Designing a minibinder against a DjlA N-terminal domain

The surface this binder covers belongs to a bacterial protein containing a co-chaperone DjlA N-terminal domain. It is a largely hydrophobic stretch of helix, flanked by loops and edged with positive charges.

Target sequence: MKKIESIAYLYASMMNSDDKIATKELESWYKAARKRWPEVTKEDAGNTLKNTLYFLKSQSSSERINNLEIVLKELKTNLKKTELDNLAKDLSDLIQSDGKITVGEINLAGLLRWKLGTDINFN

Starting binder, 67 residues: SEELRKLQLKFPERNFRRVLRRVLRRRNGDSDIDSLTYTIEEFKEIKEAIEEELESQFERKYSHLLQ

Co-folded model of the target and the binder:
Amino acid sequence: MKKIESIAYLYASMMNSDDKIATKELESWYKAARKRWPEVTKEDAGNTLKNTLYFLKSQSSSERINNLEIVLKELKTNLKKTELDNLAKDLSDLIQSDGKITVGEINLAGLLRWKLGTDINFN
Amino acid sequence: SEELRKLQLKFPERNFRRVLRRVLRRRNGDSDIDSLTYTIEEFKEIKEAIEEELESQFERKYSHLLQ
């Protein structure tokens, strides 16, 4: 899986819902993607996220867990520690943006800590 | 020992999801824990409770290796 698709998977996992993606969530994804890939258009980044959401919806609960672990392993292998910390910071900003934290977001924070060695910290 | 060190690293990874759900159930009772949201302060409390529970469960399972 390409790096952009792996990061999109993390964002989509937080957004996994039948409802519309909130504008704030979409803007957070665009900001993260264009920071790392300045040549990516909003259209291409948007399509990457949309396709990833469709992929998640096609998965069983066990497949989602397995694929999340594969994605985290790929990110651990392919990103430097500073890049992992920057990703965790971007995700923490998204998570705390409305002051309400879901169980799915707590689960992701634990996985980042225990599989990638980076914490999601608030403040 | 090297085996104990490996167990200490892998135990949280293997048990985090189960411990998370235990901590949330303890906190919220029979509510649908998957539908709840938490404040930032509650998240900090939950994170600490998870770490305590992971340590406690590890000690109970491997107490003979820790002495």

The structures here are all computer predictions, and every outcome is an estimate drawn from them, with nothing measured.

The target helix presents V103, I106, N107, A109, G110, R113 and W114, with I101 and F122 in the neighboring loops. The binder meets it with two helices and the loop between them. Each design mutates the parent sequence, meaning the strongest predicted binder up to that point.

Design 1. F16E with L20Q gives a large predicted loss. In the binder's first helix, F16 lies against target N107, G110 and W114, and L20 against target I106 and N107. The mutant cannot be placed reliably, plausibly because charged and polar groups are costly to bury on this surface.

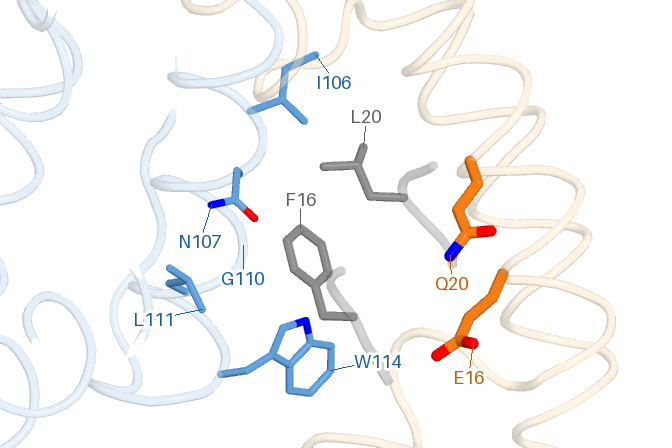
F16E and L20Q laid onto the parent's pose near target I106, N107, G110 and W114, with old side chains gray, new ones orange and target residues blue. Only one of the repeated predictions is pictured each time, with dashes for its possible hydrogen bonds; the text counts only contacts that most of the models share.

Design 2. L24K and Y38Q are expected to hurt badly. Binder L24 covers target V103, while loop residue Y38 rests on target I106 and makes a backbone hydrogen bond with target I101. The new binding mode is uncertain, but both replacements offer polar tips to hydrophobic partners.

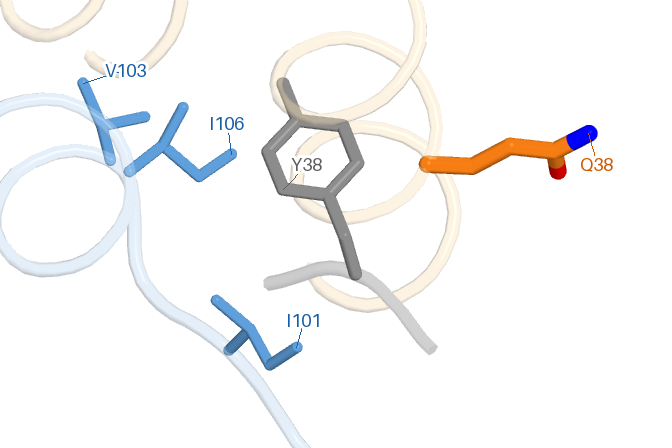
Y38Q laid onto the parent's pose beside target I101, V103 and I106.

Design 3. Y38I plus K47I makes a far poorer predicted binder. Binder I38 keeps the backbone bond and nestles against target I101 and I106. In the second helix, I47 escapes the like charge of target R113 but gives up a salt bridge to target D119, and binder E13 loses its bridge to target K115. The lost charge pairs or the missing ring could be responsible.

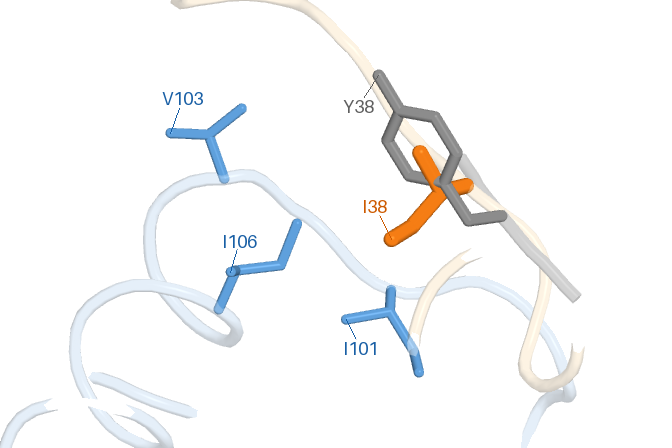
Y38I with target I101, V103 and I106.

Design 4. F43V with L54G is computed to be strongly unfavorable. Binder F43 sits among target I101, I106, A109 and F122, and valine no longer reaches A109. Glycine removes the contact with target W114 and may also loosen the binder's second helix.

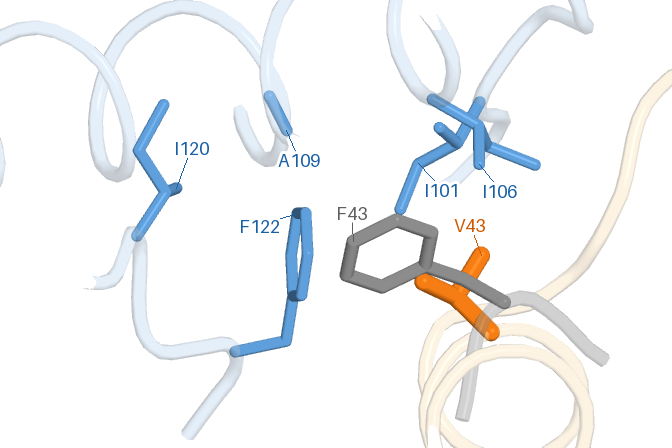
F43V among target I101, I106, A109, I120 and F122.

Design 5. R17V and I33M bring a predicted loss. Valine still touches target I65, as arginine did, and loop position 33 only grazes target V103 either way. Elsewhere, binder P12 leaves target W114 and binder E13 approaches the like-charged target E69, so a shift of the first helix may be the cost.

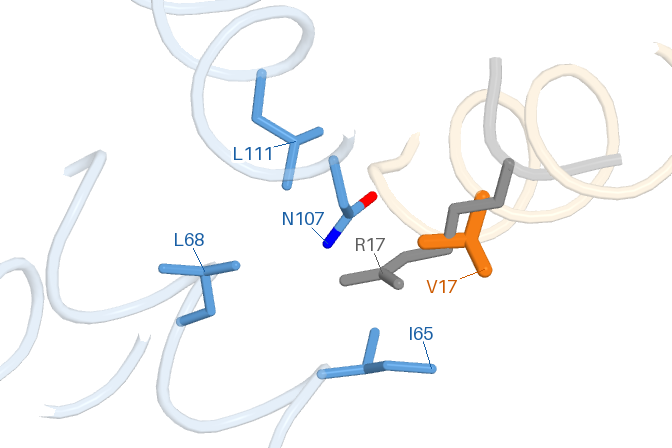
R17V near target I65, L68, N107 and L111.

Design 6. L24G with F43Y is expected to hurt severely. No dependable complex emerges. Glycine strips away the side chain covering target V103, and tyrosine adds a hydroxyl that may fit poorly in the hydrophobic pocket around binder position 43.

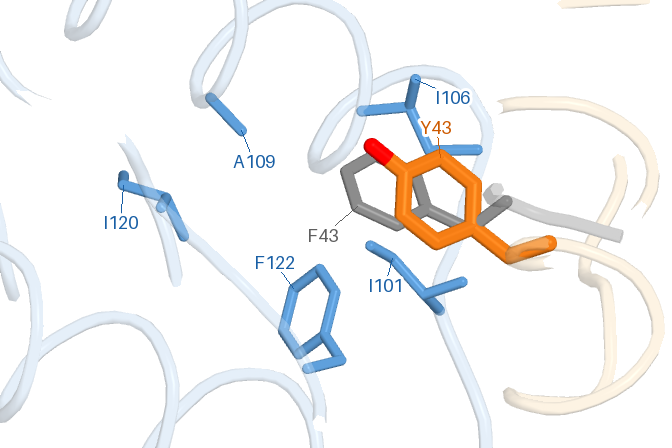
F43Y with target I101, I106, A109, I120 and F122.

Design 7. For L24F and L54A, the predicted loss is large. The binder's placement is again unresolved. A ring may be too bulky against target V103, or alanine too short to replace the leucine beside target W114.

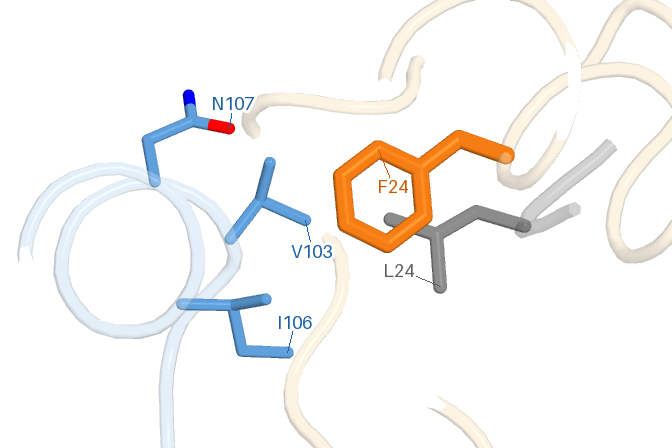
L24F near target V103, I106 and N107.

Design 8. F43A with E51K is computed to be unfavorable. Alanine retains target I101 and F122 but loses I106 and A109, while the charge reversal breaks the salt bridge to target R113. The contacts do not explain why this costs less than design 4, where position 43 kept more of its side chain.

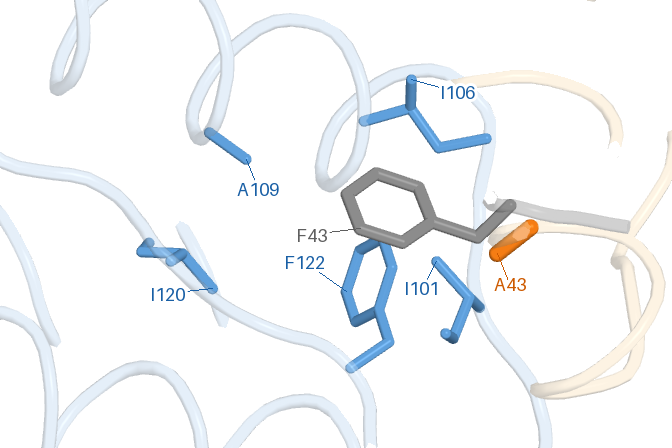
F43A among target I101, I106, A109, I120 and F122.

Design 9. L9I with K44Y gives a predicted gain. Neither original residue holds a stable contact, nor does the new I9. Binder Y44, however, lies against target F122 and hydrogen bonds to its backbone. That probably outweighs losing the bridge from binder E13 to target K115 and the contact of binder I40 with target Q96. Both mutations enter the parent sequence.

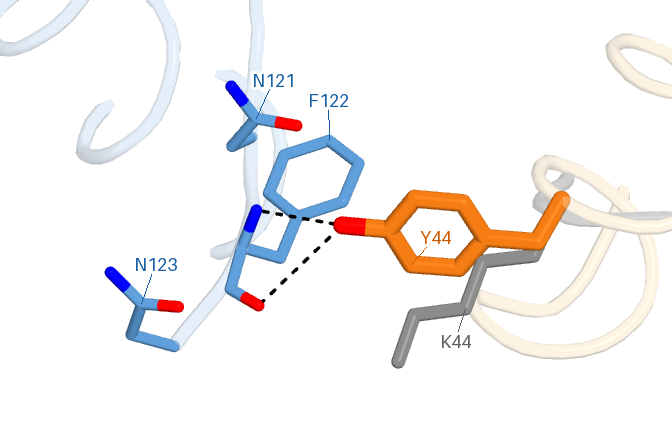
K44Y beside target N121, F122 and N123.

Design 10. P12F and T39N are expected to help. Phenylalanine meets target W114, as proline did, but offers a broader face and may suit the helix better. Loop position 39 still only brushes target G99 and I101. Binder E13 regains its salt bridge, while binder L54 leaves W114. Both mutations are carried forward.

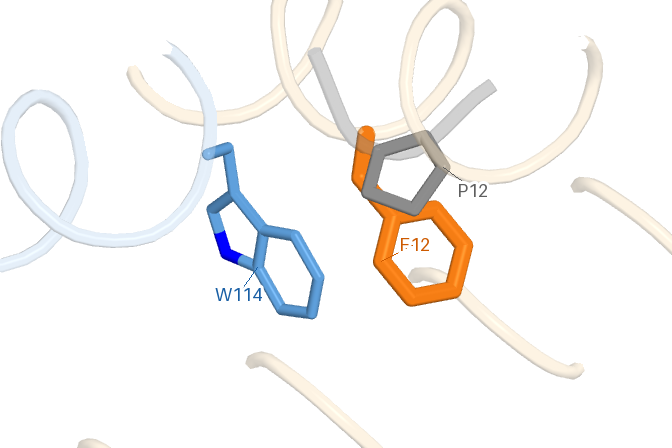
P12F against target W114.

Design 11. I9Y with L20W makes a much poorer predicted binder. Binder Y9 turns a glancing contact with target W114 into a close one, with a hydrogen bond to its backbone. Binder W20 keeps target N107 but trades I106 for V103. The bulky ring may fit badly here, a reminder that added contacts need not improve predicted binding.

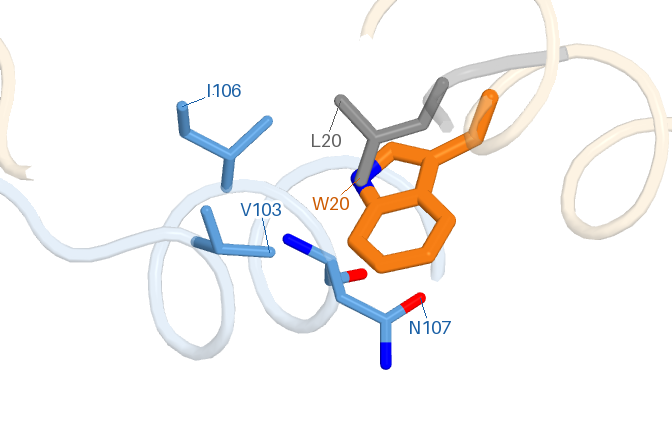
L20W near target V103, I106 and N107.

Design 12. F12L and Y38G produce a large predicted loss. The model settles on no trustworthy arrangement. Leucine removes the ring beside target W114, while glycine leaves no side chain for target I106 and may make the binder's loop too flexible.

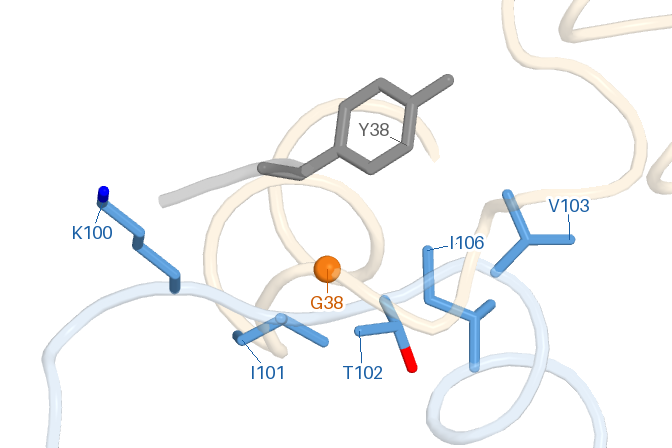
Y38G laid onto the parent's pose near target K100, I101, T102, V103 and I106.

Design 13. E13G with F16Y is computed to be favorable. Glycine gives up the salt bridge to target K115, and tyrosine keeps target G110 and W114 while releasing N107. Binder R17 now reaches N107, and binder I9 and E51 close in on W114. Removing the glutamate may let the helices settle more snugly, though either mutation could be the cause. Both join the parent sequence.

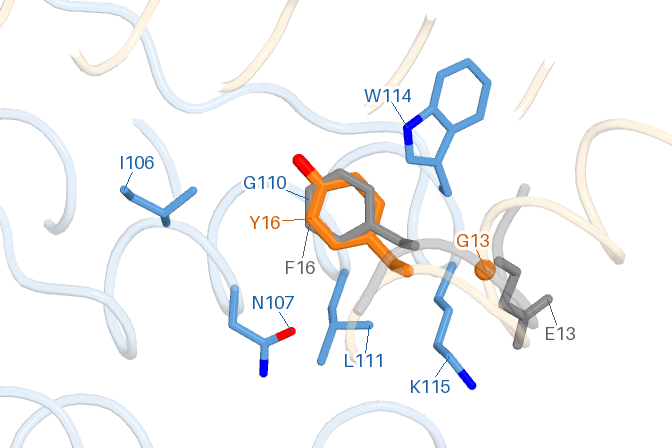
F16Y and E13G near target I106, N107, G110, L111, W114 and K115.

Design 14. I9V and L36I leave predicted binding about the same. Valine still reaches target W114, and loop position 36 only skims target I101, T102 and V103 before and after. Binder E51 loses its bridge to target R113 at no evident cost. The parent sequence stays.

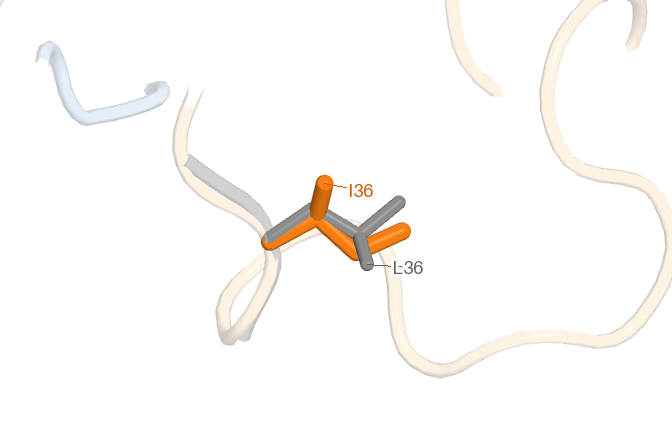
L36I, with no target residue close enough to draw.

Design 15. R17Y with Y44I is expected to hurt. Binder Y17 keeps arginine's partners, target I65 and N107. Binder I44 cannot make the side-chain hydrogen bond and scarcely reaches target F122, which binder I40 also loses. The weaker hold on F122 is the likelier explanation.

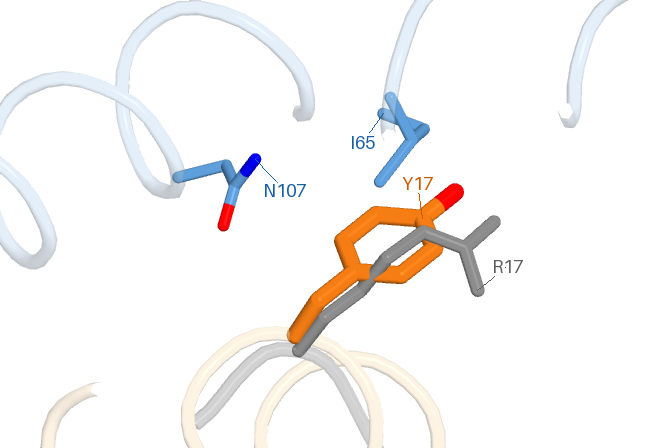
R17Y beside target I65 and N107.

Design 16. F12V and T37Y are computed to be highly unfavorable. Valine still touches target W114, and the loop tyrosine adds target T102 to threonine's contact with target K100. However, binder R17 loses target N107 and binder E51 loses W114. A small, branched residue in the helix or a bulky one in the loop may disturb the fit.

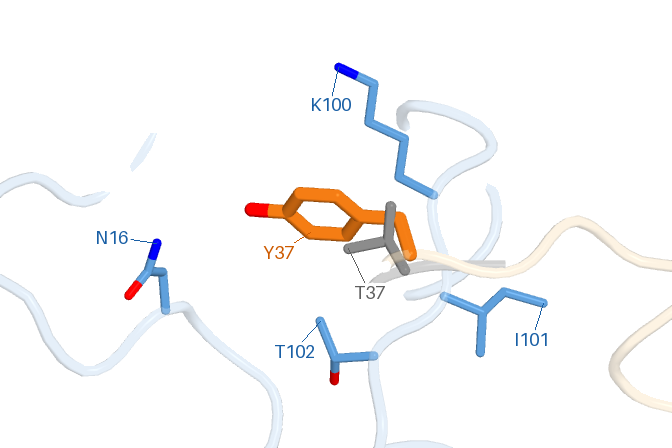
T37Y near target N16, K100, I101 and T102.

Design 17. F12Y with L36M makes no appreciable predicted difference. Tyrosine preserves the aromatic contact with target W114, and methionine stays at the fringe of target I101, T102 and V103, as leucine does. Neither is kept.

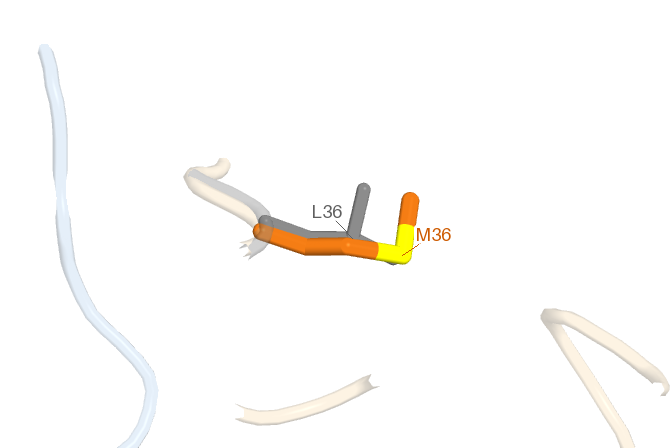
L36M, with no target residue near enough to show.

Design 18. F12M and I33V are computed to be neutral. Methionine also lies against target W114, suggesting that a long hydrophobic side chain can stand in for a ring. Position 33 remains marginal to target V103, and the parent sequence is unchanged.

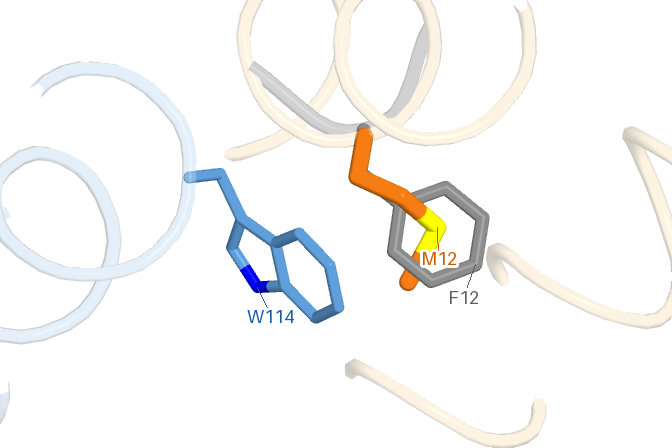
F12M against target W114.

Design 19. R5L with L36M yields an essentially equal predicted binder. Binder R5 only brushes target W114, so leucine's lack of contact forfeits little, and M36 remains peripheral. Neither mutation is adopted.

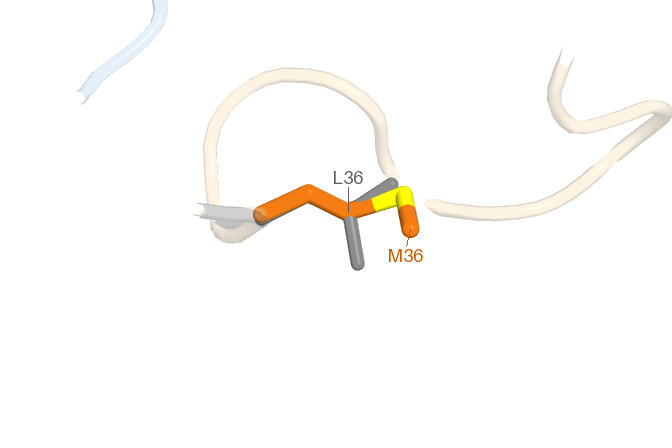
L36M, with no target residue within drawing range.

The best design overall is design 13, a far better predicted binder than the start, with a confidently modelled interface. It carries L9I, P12F, E13G, F16Y, T39N and K44Y.

Final sequence: SEELRKLQIKFFGRNYRRVLRRVLRRRNGDSDIDSLTYNIEEFYEIKEAIEEELESQFERKYSHLLQ

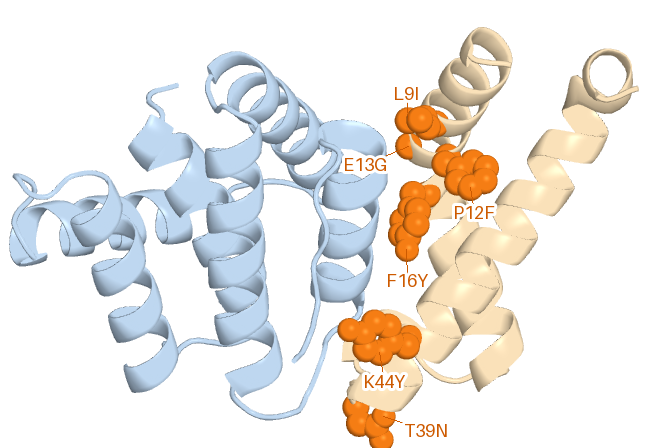
The whole final complex, with the target pale blue, the binder pale orange and side chains that differ from the start as orange spheres.

Because the mutations come in pairs, the lessons for individual positions are inferences. The predictions favor surrounding target W114 with hydrophobic side chains: isoleucine or valine at binder position 9, phenylalanine, tyrosine or methionine at 12, and an aromatic at 16, with tyrosine doing well alongside glycine at 13. They favor leucines at binder positions 20 and 24 over target I106, N107 and V103, and arginine at 17 beside target I65 and N107.

Toward the target's loops, they favor binder Y38 covering I106 with its backbone bonded to I101, binder F43 filling the pocket among I101, I106, A109 and F122, and binder Y44 both covering and hydrogen bonding to F122. Binder I40 and I46 complete this hydrophobic patch. Salt bridges look more negotiable, although glutamate at binder position 51 suits target R113, and binder positions 5, 33 and 36 appear tolerant of the changes tried.

The predictions argue against charged or strongly polar residues at binder positions 16, 20 and 24, bulky rings at 20, 24 or 37, replacing Y38 or F43, and shrinking L54.